# Tuning a minibinder against UPF0102 protein AAW31_03740

The target was UPF0102 protein AAW31_03740.

Target sequence: MKGSDAEHLAALFLQRQHLVLLEKNYRCRFGEIDLIMQEGTSLVFVEVRMRSNNYFGGAAASITTSKQRKLIRAARHYLSRLYTTPPCRFDAVLLTGHHDPEIEWIRDAFGE

Starting binder: SFKEKSKELRERFEKILDEEVEKARKSKLSSEEVYSMFFAASSELFSEFGLSPEEVIEFLQELQGEKLTPQEKFFLVSLLNVFFKRAQ

Every structure here was computed, and every binding outcome is a prediction drawn from a modeled interface rather than a measurement.

## Helix 4 and the target's strands

The first mutant was F74Y. Binder Phe74, on helix 4, packed against the target's Gln38, Thr41, Leu43 and Pro86. The swap raised predicted affinity over the starting design. Tyr74 kept most of that packing and added a hydrogen bond to the Thr41 backbone, probably through its hydroxyl. This mutant became the reference, the design to beat.

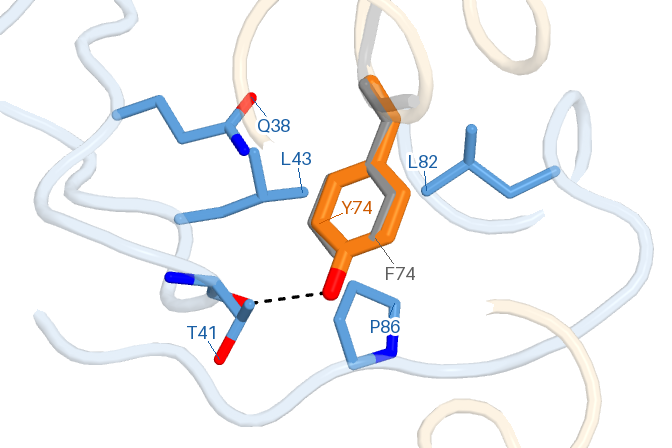
F74Y, with the old side chain gray, the new one orange, and target Gln38, Thr41, Leu43, Leu82 and Pro86 blue. Here and below, any dashes link polar atoms that lie close in one sampled model; the description keeps to bonds found in a majority of the models.

K73S replaced a helix 4 lysine that hydrogen-bonded to the backbone of target Leu22 and formed a salt bridge with Glu23. The mutant was a weaker predicted hit than the reference. Ser73 only grazed target Leu22 and Gln38, apparently lacking the reach and charge to hold Glu23.

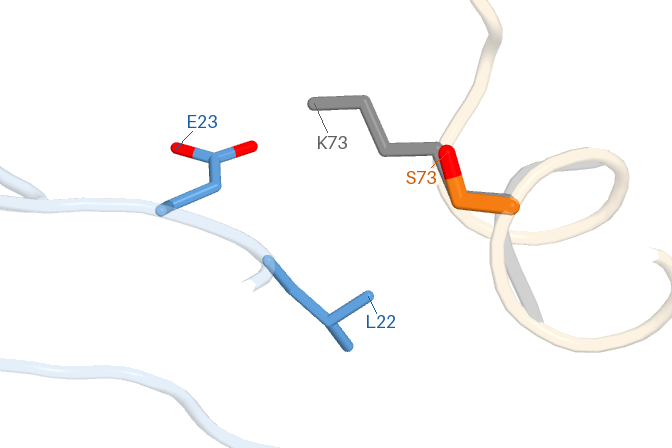
K73S beside target Leu22 and Glu23.

## Helices 1 and 3

F2P+L63V changed residues on helices 1 and 3, neither in steady contact with the target. With both in place, the target was predicted to be engaged better than by the reference. The new residues made no steady contact either, but the pose shifted. Binder Pro53 and Glu54 reached target Val20 and Gln15, respectively, while Val21 and Arg25 left target Tyr83 and Ser31 left Pro86. Any benefit was presumably indirect. Both swaps were carried forward.

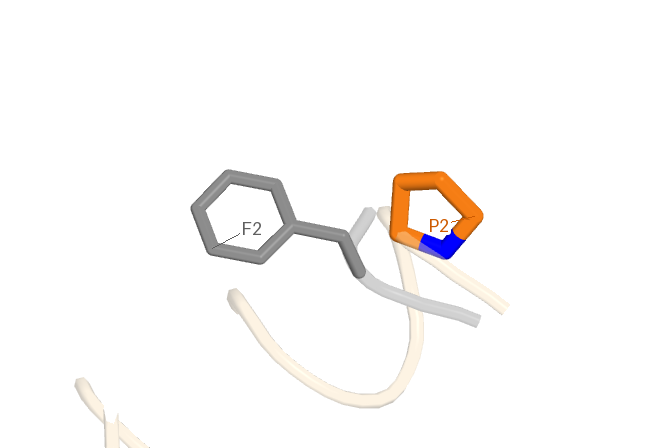
F2P, with the old binder overlaid on the new pose and no target residue near enough to draw.

## Along helix 4

Y74I replaced the ring that lay against target Gln38, Thr41, Leu43 and Pro86. Following this swap, predicted binding was sharply reduced. Ile74 packed on target Leu43 and Leu82 but lost the Thr41 hydrogen bond, and the shifted pose broke the salt bridge from binder Lys73. A short, branched side chain probably could not span the surface that either aromatic ring had covered.

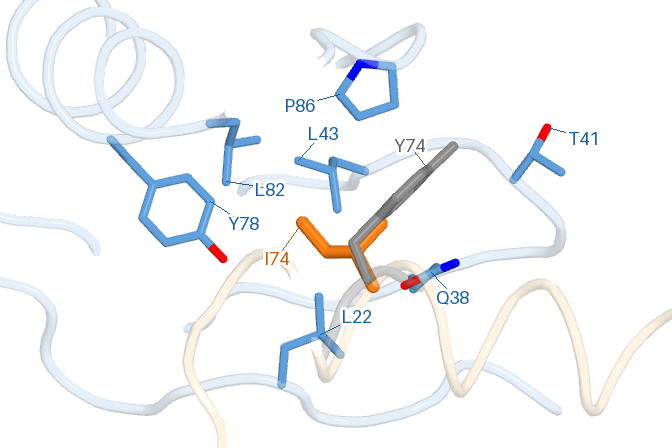
Y74I among target Leu22, Gln38, Thr41, Leu43, Tyr78, Leu82 and Pro86.

Q71R altered a glutamine that rested against target Leu82 and Tyr83 and hydrogen-bonded to the Tyr83 backbone. The short version: likely much worse binding. The mutant could not be placed reliably on the target. Arginine's extra length and charge may have been a poor match for a spot that suited a neutral amide.

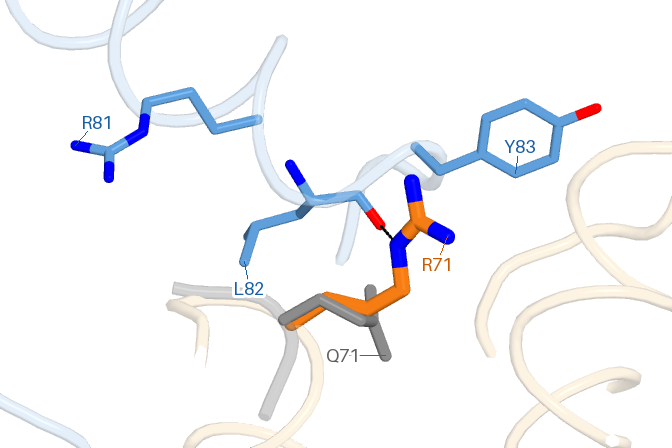
Q71R near target Arg81, Leu82 and Tyr83.

S31A+S78A took the hydroxyls from Ser31, on helix 2 and without a steady target contact, and Ser78, which hydrogen-bonded to target Gln38. This mutant plausibly bound worse in the model. Ala31 packed on target Pro86 and Ala78 on Thr41, as the pose traded the Gln15 contacts for helix 1 packing on Tyr83. The lost Gln38 bond was one possible cause, but the pair could not settle that.

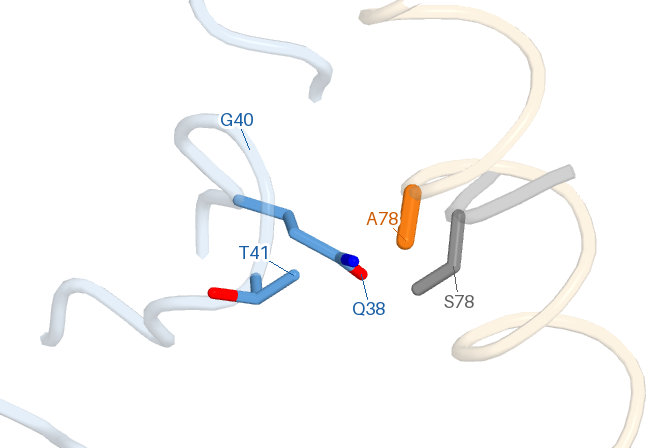
S78A beside target Gln38, Gly40 and Thr41.

E32D+P70M combined a swap on helix 2, clear of the target, with one at Pro70, which leaned on target Tyr78 and Arg81. With the reference as baseline, it lowered predicted affinity greatly. Met70 touched the same residues and Asp32 none, though the pose again moved from target Gln15 toward Tyr83. The contacts did not explain so large a loss. Proline's rigidity may have helped shape the start of helix 4.

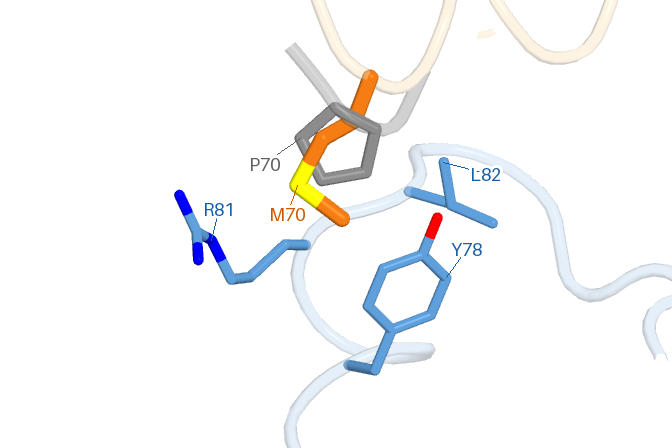
P70M near target Tyr78, Arg81 and Leu82.

V77A+F84Y changed Val77, which packed against target Val20 and Gln38, and Phe84, which had no lasting contact. The mutant was a stronger predicted hit than the reference. Ala77 kept both partners and Tyr84 brushed Val20. Binder Val21, Ala24 and Arg25 settled onto target Tyr83, while Pro53 and Glu54 let go. A smaller residue at 77 may have let the helix sit closer, though neither swap was tested alone. This became the new reference.

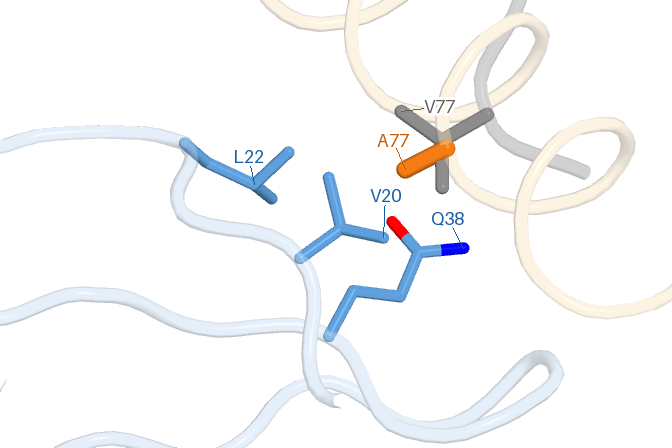
V77A facing target Val20, Leu22 and Gln38.

## The target's Glu23 and its loops

R25M+K73L replaced Arg25, on helix 1 against target Tyr83, and Lys73, the partner of target Leu22 and Glu23. The target was predicted to be engaged far worse than by the reference. No dependable binding arrangement emerged. Leucine, like serine before it, could not form the salt bridge, although losing Arg25 may also have mattered.

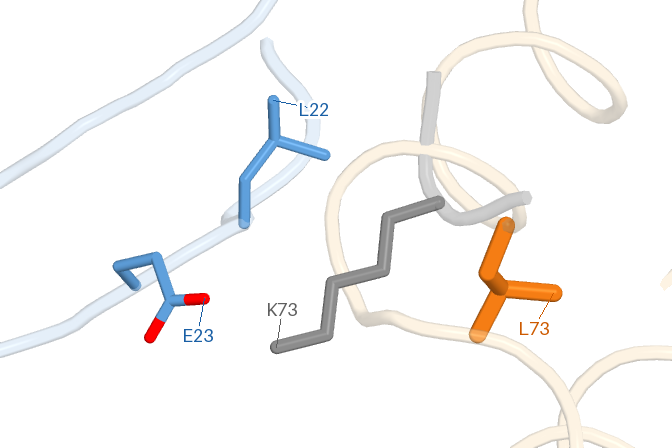
K73L, overlaid on the earlier design's pose, beside target Leu22 and Glu23.

K73M+N81R changed the same lysine along with Asn81, which packed on target Glu39 and Gly40 and hydrogen-bonded to the Gly40 backbone. Following these swaps, predicted binding fell steeply. Again the model found no convincing placement. Methionine offered roughly lysine's length without its charge, and arginine may have crowded the Gly40 loop. Either could have been responsible.

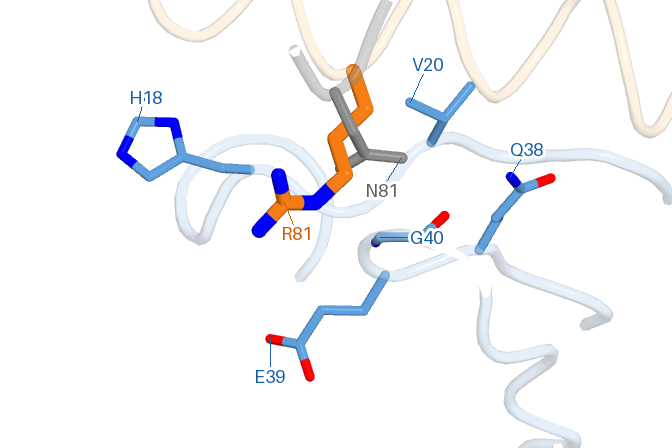
N81R near target His18, Val20, Gln38, Glu39 and Gly40.

## Around the rim

L29F+Y84K involved light contacts: Leu29, in a binder loop, skimmed target Thr84, and binder Tyr84 skimmed target Val20. The short version: likely worse binding. Phe29 still only brushed Thr84, Lys84 found no steady partner, and binder Val34 lost its packing on Thr84. The bulkier loop residue may have displaced Val34, or lysine may have suited the hydrophobic Val20 poorly.

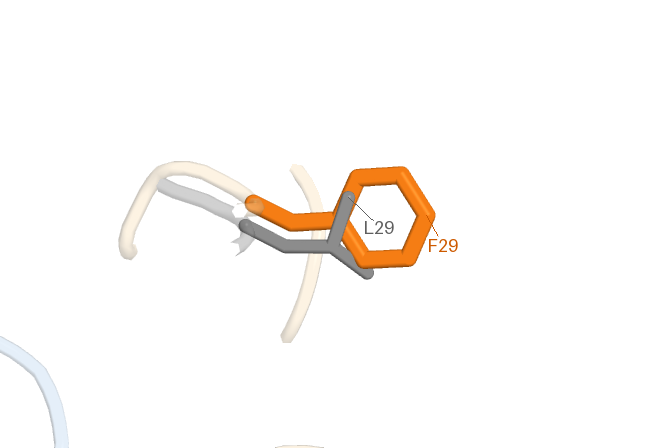
L29F, with no target residue near enough to draw.

S42A changed a helix 2 serine with no regular target contact. In the model, this mutant plausibly bound about as well as the reference. Ala42 also stayed clear of the target, so the hydroxyl appeared dispensable. The reference stayed as it was.

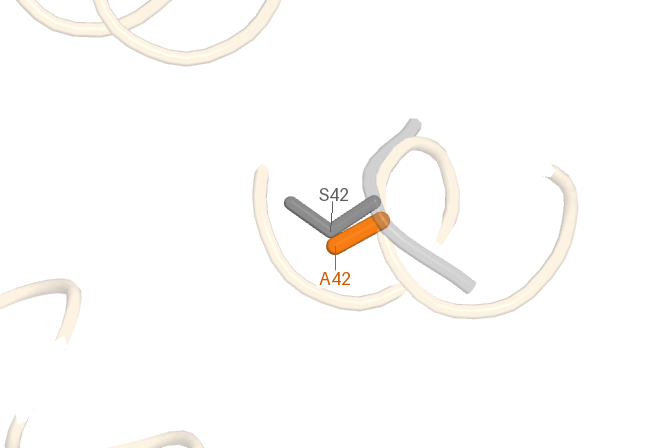
S42A, with no target residue within drawing range.

E72Q+S78A neutralized Glu72, a helix 4 residue outside the interface, and removed the serine bonded to target Gln38. The pair kept predicted affinity near baseline and was not carried forward. Gln72 made no steady contact, while Ala78 lightly touched target Gln38, Gly40 and Thr41. The hydrogen bond seemed to be worth little in this reference.

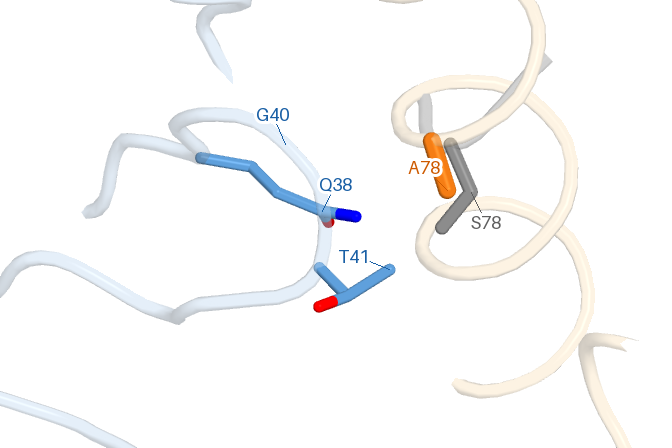
S78A, from the E72Q+S78A mutant, beside target Gln38, Gly40 and Thr41.

E4V+S31A changed Glu4, on helix 1 away from the target, and Ser31, which now packed on target Pro86. The mutant was a comparable predicted hit, and the reference stood. Val4 stayed out of the interface and Ala31 kept the Pro86 contact, which apparently needed no hydroxyl.

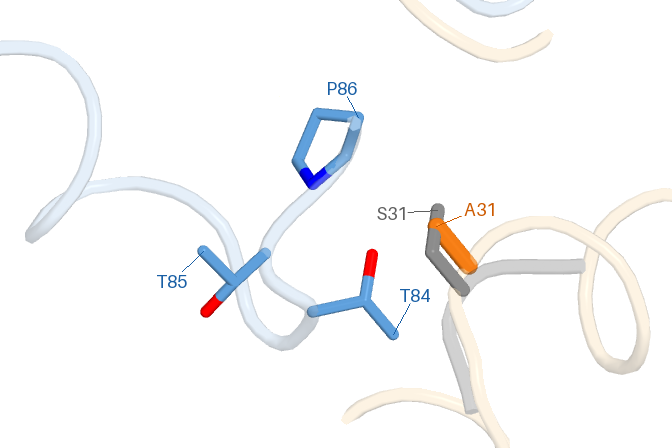
S31A near target Thr84, Thr85 and Pro86.

## The far end of helix 4 and its core

Y84F+Q88S restored phenylalanine where tyrosine had grazed target Val20, and shortened the terminal Gln88, which hydrogen-bonded to target His18. The target was predicted to be engaged about as well as by the reference, which was retained. Phe84 brushed His18 and Val20, and Ser88 lost contact. Neither the tyrosine hydroxyl nor the terminal bond looked important, hinting that V77A had mattered more in the earlier pair.

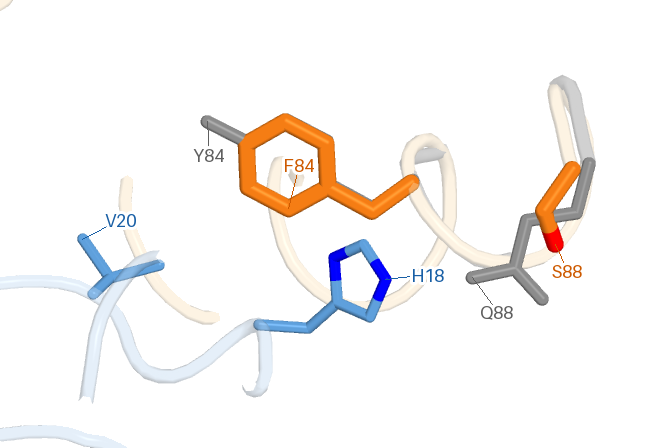
Y84F+Q88S near target His18 and Val20.

S78A on its own removed the serine's hydrogen bond to target Gln38. Following the swap, predicted binding was essentially unaltered, and Ser78 stayed. Ala78 sat loosely against target Gln38, Gly40 and Thr41. Since S31A had also been tolerated in this reference, the earlier loss with S31A+S78A may have depended on the older pose or on combining them.

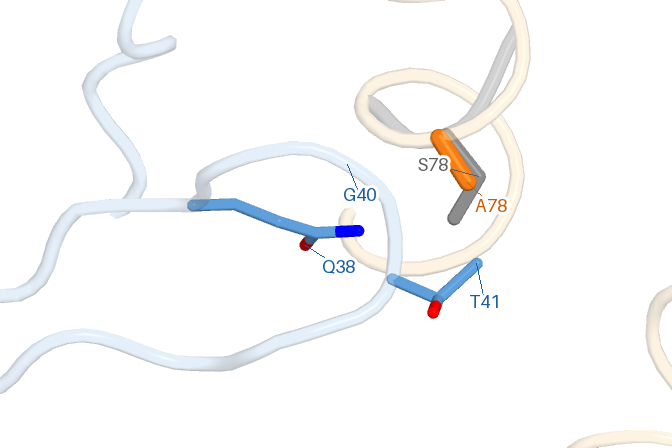
S78A alone beside target Gln38, Gly40 and Thr41.

A24I+A77G enlarged Ala24, which lay against target Tyr83, and removed the methyl that Ala77 set against target Val20 and Gln38. The short version: likely worse binding. Ile24 still packed on Tyr83, but Gly77 only skimmed its partners. Binder Tyr84 gained target His18, while helix 2 lost its packing on Thr41, Thr84 and Pro86. Glycine may have loosened helix 4, or isoleucine may have levered helix 2 away.

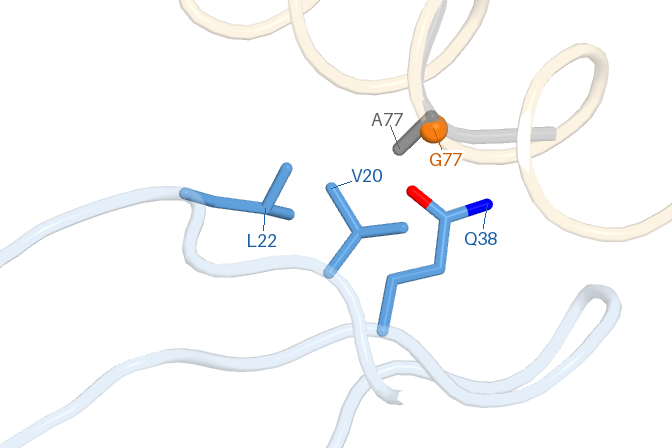
A77G facing target Val20, Leu22 and Gln38.

## The whole interface

The best design carried F2P+L63V+F74Y+V77A+F84Y. It was predicted to bind far better than the start, with a confidently modeled interface.

Final binder: SPKEKSKELRERFEKILDEEVEKARKSKLSSEEVYSMFFAASSELFSEFGLSPEEVIEFLQEVQGEKLTPQEKYFLASLLNVFYKRAQ

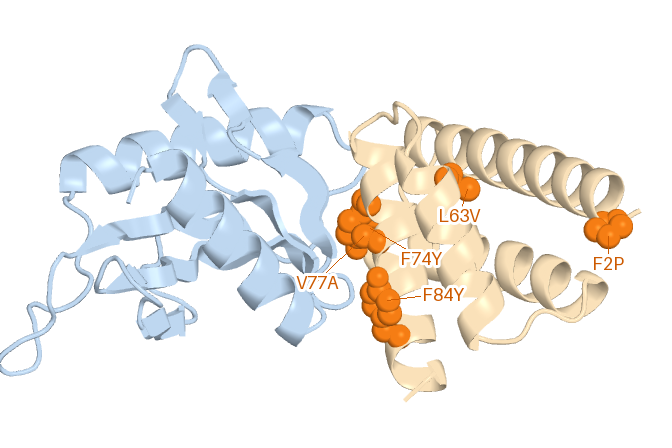
The final complex, with the target pale blue, the binder pale orange and the changed side chains as orange spheres.

The predictions favored a binder anchored by helix 4. Position 74 wanted an aromatic ring, preferably tyrosine, which could bond to the target's Thr41 backbone. Position 73 favored lysine opposite target Glu23, and position 71 favored glutamine over arginine at the Tyr83 backbone. On evidence from paired swaps only, the predictions also favored proline at 70, asparagine at 81, and alanine at 77 over valine or glycine.

Binder Val21, Ala24 and Arg25 covered target Tyr83, with helix 2 supporting them at Thr41, Thr84 and Pro86. Positions 31, 42 and 78 each accepted serine or alanine in the best design's setting. The changes to avoid were removing the charge at 73, replacing the ring at 74 with a short branched side chain, and putting arginine at 71 or possibly 81.